Side-chain replacements in a minibinder for a Micrococcus DUF4232 protein

The target is a DUF4232 domain-containing protein from Micrococcus. Its site is a stretch of strands and nearby loops, where a 64-residue minibinder lays its third strand against the target's backbone.

Target sequence: MGPAHESEAAPGVDEPDDRPVVPFAALDDDARRALLRLPASDVGGEGACGPADVRAALVFEDAALGHRYGTITITNAGAEPCSLRGYPGLGARGAYGHRFTPEVQQLPFTEGFQHGDEGAVATDLRVPAGGAAQVRIEWSGALGGAESEPLGDLVLQLHADQPPLRVEDAEREAADIGAFTSLRVGPFSLR

Starting binder sequence: IDLSEKEFKKLLREFEKLAQSFEFDGKKYRILARINDEKNNIINVSAEDEKGKERQFKFKMVKQ

Here is the predicted structure of the unmutated complex.
């Protein structure tokens, strides 16, 4: 009874760890969608804010008790008003590729990120040209040292019928991701 | 903020145009986003004043 099964059955060393990750910008739409862990809750339809007209950026606001809390600001950089509805889809990729796939939940946020569901998103949020909305995000479980990596891409899907976009500043602002990372995202909301 | 029917309908009409700003109480605000609660005749608006300070409004139509 040797350890041959354990040593030989651990093929994680076979992956080329030093190869560059294909940048998000170079991925096609199918590959970008594959980065989502949870799709957007709603179809956008006519008049919806789209990835070509929107810029999204992560702003970190607070950290407490092993959690980090942030806001993704969504700016309508297009020329026309547009609407947002439901919960965005979310995904993440580590800087070294696909090593860890974080869990994602779509849950309502209230003051303190612990309160209920009374603000469920039932109506469209309207964003004029040059306007902005937000989603809140919570990061937890990325406290493990050796089994984590820096965040490479945070991926946001506005609506289920649209390709996802990359959230700006996420790799600078977000915590590392690892096997136990959990992400929680709220619905589109007023700033 | 309670508004008369006339005031509320005027504000709603402004928002239904391609308005990017509005005036309230003598001050200009740039609209960030809005949500209409038609069942309750409430308009929720996030906006910035001229100094860039954010403010949320809840306008409710009240009947006389």
């Amino acid at each position: 009874m040797g350890p041959a099964h354990e040593s030989e059955a651990a093929p994680g060393v076979d992956e080329p760890d030093d190869r560059p990750v294909v940048p998000f910008a170079a991925l096609d739409d199918d590959a970008r969608r594959a980065l989502l862990r949870l799709p957007a809750s709603d179809v956008g339809g006519e008049g919806a804010c789209g990835p070509a007209d929107v810029r999204a950026a992560l702003v970190f606001e607070d950290a407490a008790l092993g959690h980090r809390y942030g806001t993704i600001t969504i700016t309508n950089a297009g020329a026309e008003p547009c609407s947002l509805r439901g919960y965005p889809g979310l995904g993440a990729r580590g800087a070294y590729g696909h090593r860890f796939t974080p869990e994602v939940q779509q849950l309502p946020f209230t003051e303190g990120f612990q309160h209920g569901d009374e603000g469920a998103v039932a109506t469209d949020l309207r964003v004029p040209a040059g306007g902005a909305a937000q989603v809140r995000i919570e990061w937890s479980g990325a406290l493990g040292g050796a089994e984590s990596e820096p965040l490479g891409d945070l991926v946001l899907q506005l609506h289920a019928d649209q390709p996802p976009l990359r959230v700006e500043d996420a790799e600078r602002e977000a915590a590392d991701i690892g096997a136990f990372t959990s992400l929680r995202v709220g619905p589109f909301s007023l700033r | 903020i309670d508004l008369s029917e006339k005031e509320f309908k005027k504000l709603l009409r402004e928002f239904e145009k391609l308005a990017q700003s509005f005036e309230f109480d003598g001050k200009k605000y740039r609209i960030l986003a809005r949500i209409n609660d038609e069942k309750n005749n409430i308009i929720n608006v996030s906006a910035e004043d001229e100094k860039g300070k954010e403010r949320q409004f809840k306008f409710k139509m009240v009947k006389q």

All structures and outcomes here are computed predictions, untested by experiment. Each variant makes one replacement in the binder, building on the best design so far, and is compared with that design. Only improvements are carried forward.

Does Ser46→Asp make the binder–target association less stable?

Result: Yes, the predicted association becomes far less stable. Ser46, on the binder's fourth strand, rests against target Leu190 and hydrogen-bonds to the backbone of target Arg191. With aspartate, no reliable bound arrangement emerges. A charge is probably hard to accommodate so close to a leucine.

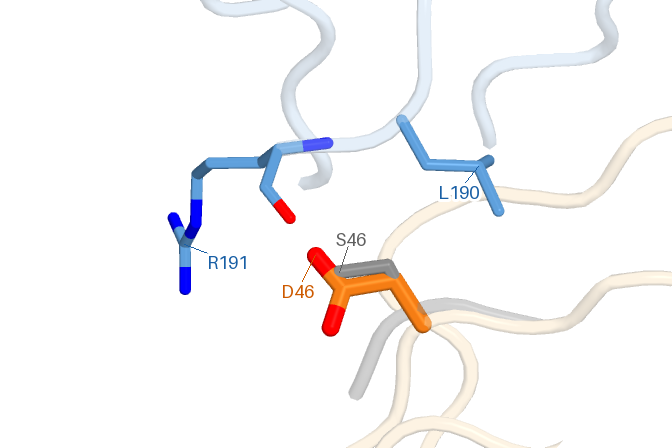
Ser46→Asp beside target Leu190 and Arg191, with the old side chain gray, the new one orange and target residues blue. Only one of the repeated predictions is pictured each time, with dashes for its possible hydrogen bonds; the text follows the consensus of the predictions, so the two can differ.

Is Arg34→Lys likely to make the binder stickier toward the target?

Result: No, it is predicted to be less sticky. Arg34, on the binder's third strand, pairs its backbone with that of target Arg126 and lies against it, bringing two positive charges together. Lysine keeps the bond and the packing without that close approach of charges, so the contacts do not explain the loss.

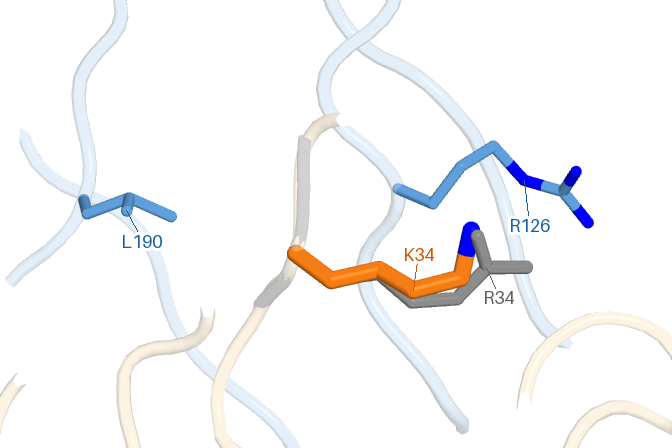
Arg34→Lys with target Arg126 and Leu190.

Does Glu54→Ser make this a better or a worse binder?

Result: Neither; predicted binding stays comparable. Glu54, on the binder's fifth strand, forms a salt bridge with target Arg191, which serine hardly reaches. The bridge apparently adds little, as is common for charge pairs exposed to water.

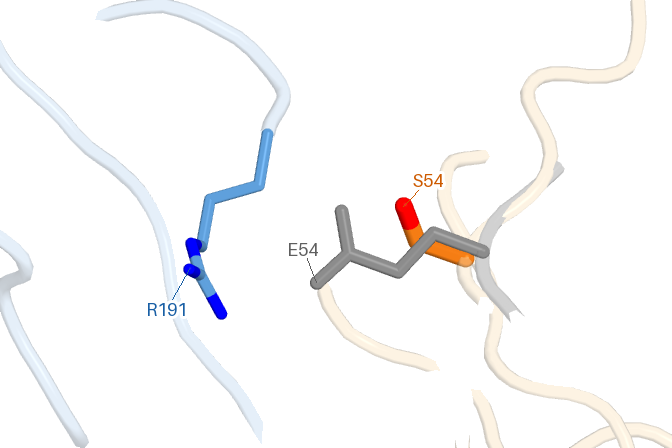
Glu54→Ser with target Arg191.

Does binding survive Arg30→Asn intact?

Result: No, predicted binding weakens. Arg30, on the binder's third strand, hydrogen-bonds to the backbone of target Gly130. Asparagine, probably too short, makes no lasting contact. A new hydrogen bond from binder Gln20 to the backbone of target Ala129 does not appear to compensate.

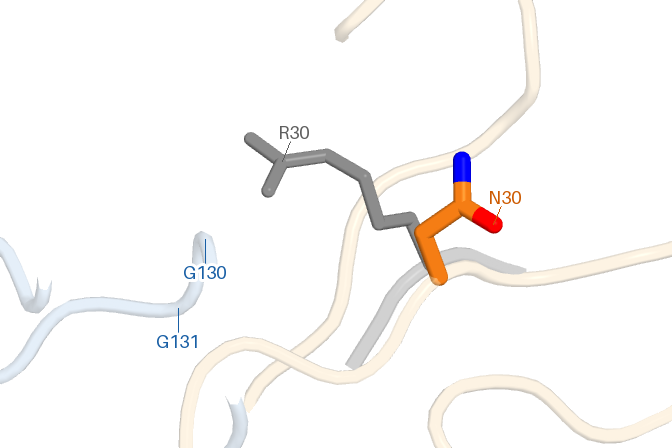
Arg30→Asn with target Gly130 and Gly131.

Does Arg34→Tyr make the association less stable?

Result: No, the modelled association becomes more stable, and this variant is now the best design so far. Tyrosine keeps the backbone bond and the packing with target Arg126 but carries no charge. Relief of repulsion is a plausible reason for the gain.

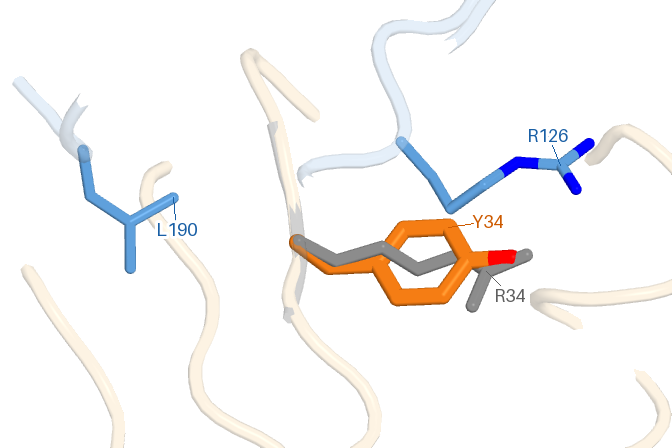
Arg34→Tyr with target Arg126 and Leu190.

Is Gln56→Asn likely to make the binder stickier?

Result: No, binding is expected to be about the same. Gln56, on the binder's fifth strand, leans on target Arg191 and hydrogen-bonds to its backbone. The shorter amide keeps the bond and gives up the packing, which seems dispensable.

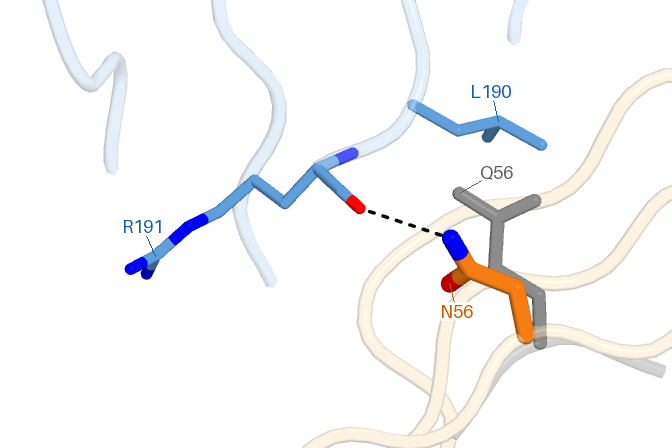
Gln56→Asn with target Leu190 and Arg191.

Would Tyr34→Ser give a better or a worse binder?

Result: Neither; the two are predicted to be comparable, and tyrosine stays. Serine retains the backbone bond to target Arg126 but no longer lies against that residue. This suggests that tyrosine's advantage over arginine owes more to removing the positive charge than to adding a ring.

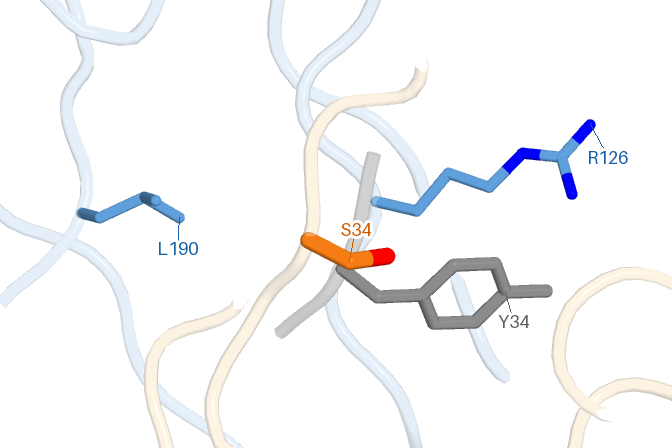
Tyr34→Ser with target Arg126 and Leu190.

Does binding come through Glu54→Met intact?

Result: Yes, predicted binding is essentially unchanged. Methionine trades the salt bridge for packing against target Arg191, and binder Ser46 picks up a hydrogen bond to that residue's backbone. As with serine at position 54, the negative charge appears unnecessary.

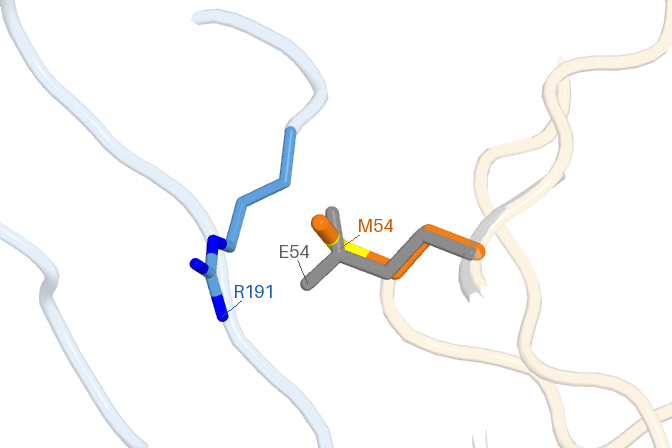
Glu54→Met with target Arg191.

Does Ser46→Ala destabilize the association?

Result: No, computed stability is about the same. In the best design so far, Ser46 touches target Leu190 without the hydrogen bond it has in the starting design, and alanine touches the same leucine. Considering aspartate too, the position seems to suit a small, uncharged side chain, with or without a hydroxyl.

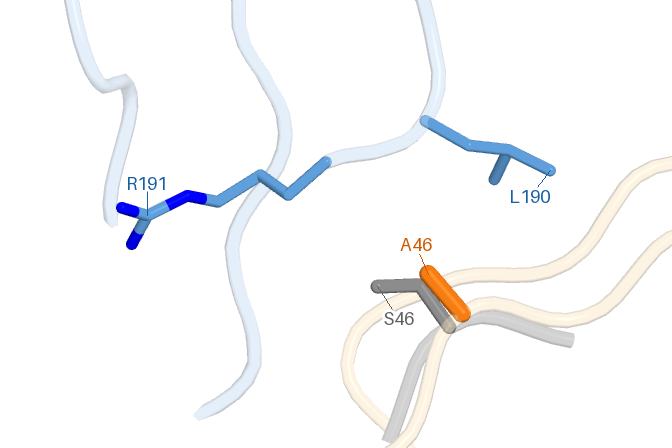
Ser46→Ala with target Leu190 and Arg191.

Is Ala19→Leu likely to make the binder stickier?

Result: No, the prediction is a less sticky binder. Both residues, in a binder loop, only graze target Pro128. The extra bulk brings no new contact, and the interface offers no clear reason for the decline.

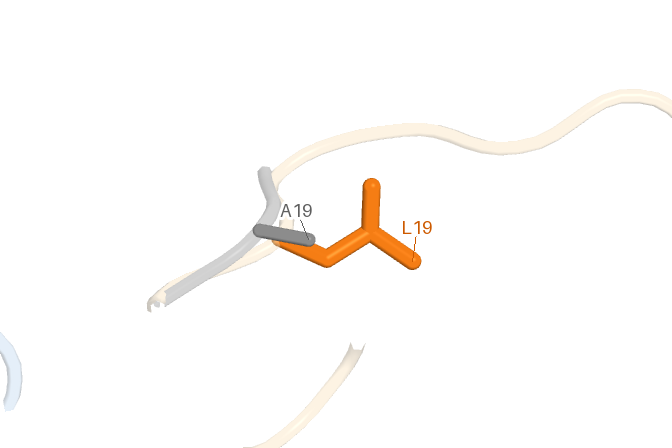
Ala19→Leu, with no target residue near enough to be drawn.

Does Tyr34→Trp turn this into a better or a worse binder?

Result: A better binder by prediction, and it becomes the best design so far. Tryptophan makes the same backbone bond and packing contact with target Arg126, so the contacts alone do not separate the two. Its broader, electron-rich ring may offer the arginine a cation–π interaction large enough to matter, where tyrosine's ring adds little over serine.

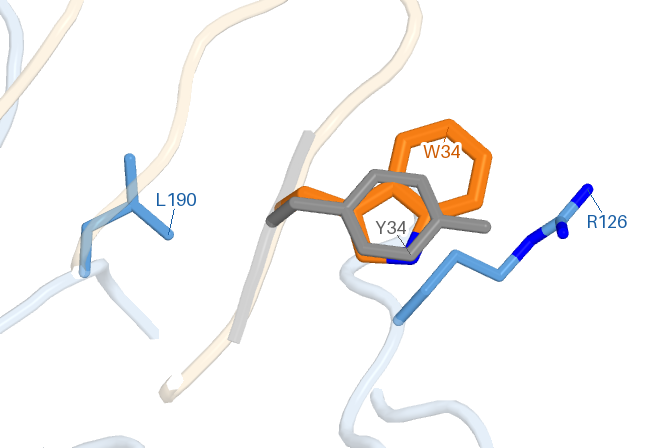
Tyr34→Trp with target Arg126 and Leu190.

Does binding survive Leu32→Tyr intact?

Result: Yes, modelled binding holds at about the same level. This third-strand position keeps its backbone pairing with target Ala132, and the ring adds packing against target Ala132 and Arg191. Binder Ala33 now touches target Val127, and binder Ser46 bonds to the backbone of target Arg191, while binder Gln56 loses its packing there. The added contacts bring no clear net benefit.

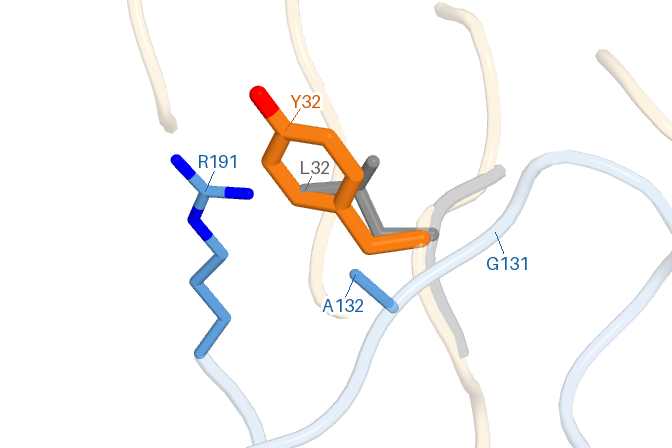
Leu32→Tyr with target Gly131, Ala132 and Arg191.

Does Ile35→Val make the association less stable?

Result: No, predicted stability is much the same. Ile35, on the binder's third strand, touches both Leu125 and Leu190 of the target. Valine, one carbon smaller, reaches only Leu125. It is still branched, hydrophobic and well suited to a strand, which appears sufficient.

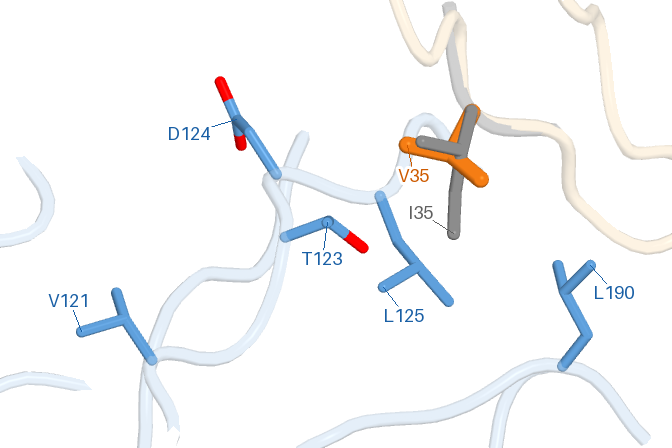
Ile35→Val with target Val121, Thr123, Asp124, Leu125 and Leu190.

Is Asn40→Asp likely to make the binder stickier?

Result: No, little change is predicted. Neither side chain at this binder loop position keeps in touch with the target, so the new charge has no evident partner. Binder Ile35 gains a contact with target Thr123, to no apparent effect.

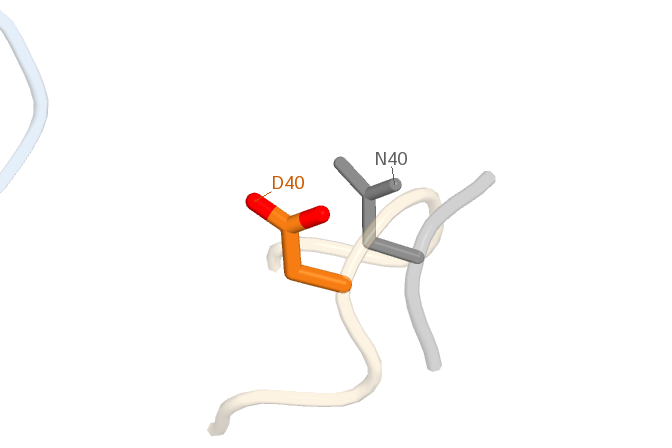
Asn40→Asp, with no target residue near enough to be drawn.

Is the binder better or worse with Ile31→Trp?

Result: It is predicted to be far worse. Ile31, on the binder's third strand, sits against target Pro128, and so does tryptophan, leaving the drop unexplained by contacts. The large ring may fit poorly or disturb the strand that pairs with the target.

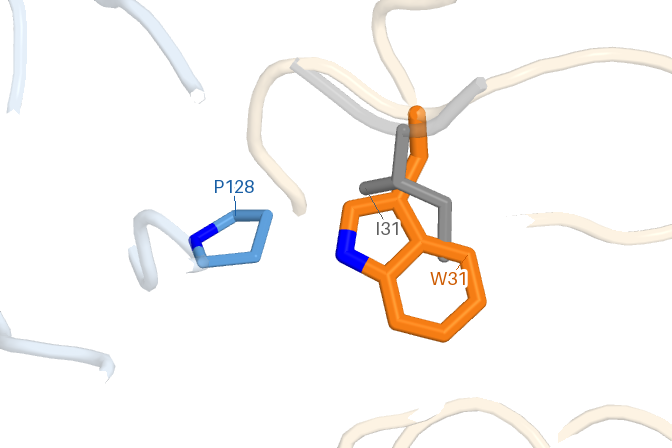
Ile31→Trp with target Pro128.

Does binding survive Ala33→Leu intact?

Result: No, predicted binding weakens greatly. Ala33 sets its methyl group against target Leu125, between the two binder residues that pair with the target's backbone. With leucine, the binder cannot be placed on the target with confidence. The larger side chain probably lacks room and holds the strands apart.

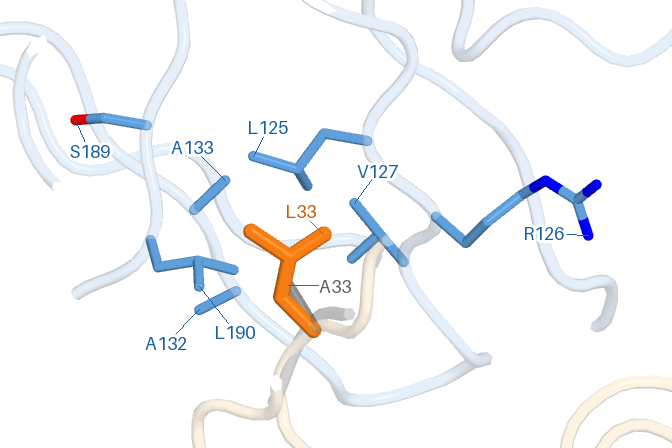
Ala33→Leu laid onto the earlier design's pose, among target residues including Leu125, Val127, Ala132 and Leu190.

Does Leu18→Gly make the association less stable?

Result: No, the computed association becomes more stable, and the replacement is kept. Leu18, in a binder loop, rests on target Pro81, whereas glycine only brushes target Pro81 and Pro128. Meanwhile, packing against target Arg191 passes from binder Gln56 to binder Leu32. These changes do not plainly explain the gain, though a smaller, more flexible residue may let the binder settle more comfortably.

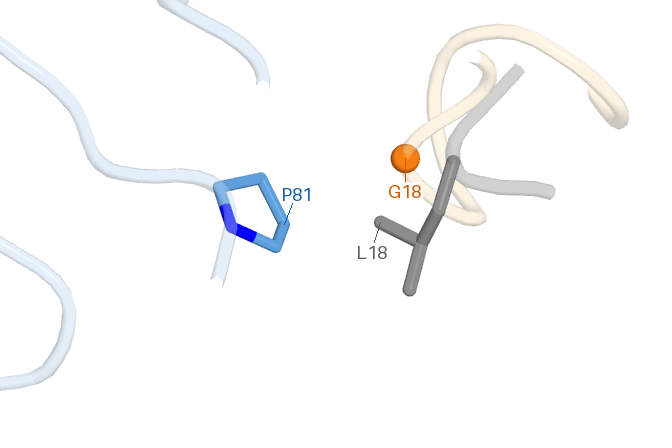
Leu18→Gly with target Pro81.

The best design overall carries Leu18→Gly and Arg34→Trp, the latter by way of tyrosine. It is predicted to bind far better than the starting design, and its interface is modelled with confidence.

Final binder sequence: IDLSEKEFKKLLREFEKGAQSFEFDGKKYRILAWINDEKNNIINVSAEDEKGKERQFKFKMVKQ

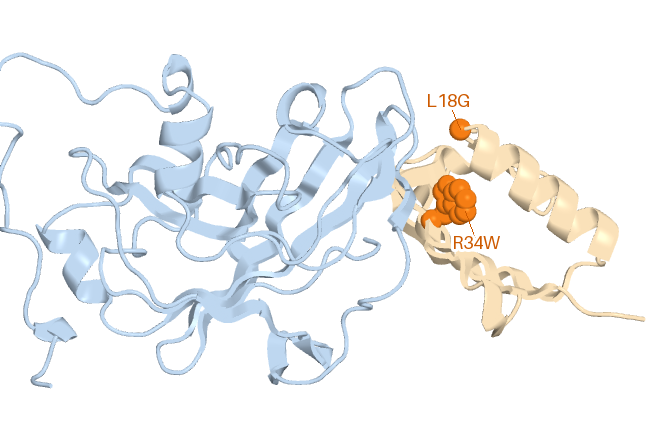
The whole final complex, with the target pale blue, the binder pale orange and the side chains that differ from the start as orange spheres.

What does this target want from a binder? The predictions favor an interface carried by binder positions 30 to 35, with positions 32 and 34 bonding backbone to backbone with target Ala132 and Arg126. Along that strand, they favor a long hydrogen-bond donor such as arginine at 30 to reach target Gly130, a medium-sized hydrophobic residue at 31 against target Pro128, and a small alanine at 33 against target Leu125. Position 34 does better uncharged, and best with tryptophan among the residues tried. Leucine or tyrosine serves at 32, and isoleucine or valine at 35.

Elsewhere in the binder, the predictions favor serine or alanine at 46 beside target Leu190, glycine over leucine at 18, and alanine over leucine at 19. Positions 54 and 56, which meet target Arg191, tolerate the replacements tried. The changes to avoid, by prediction, are a positive charge at 34, a shortening to asparagine at 30 and, above all, added bulk at 31 or 33 and aspartate at 46.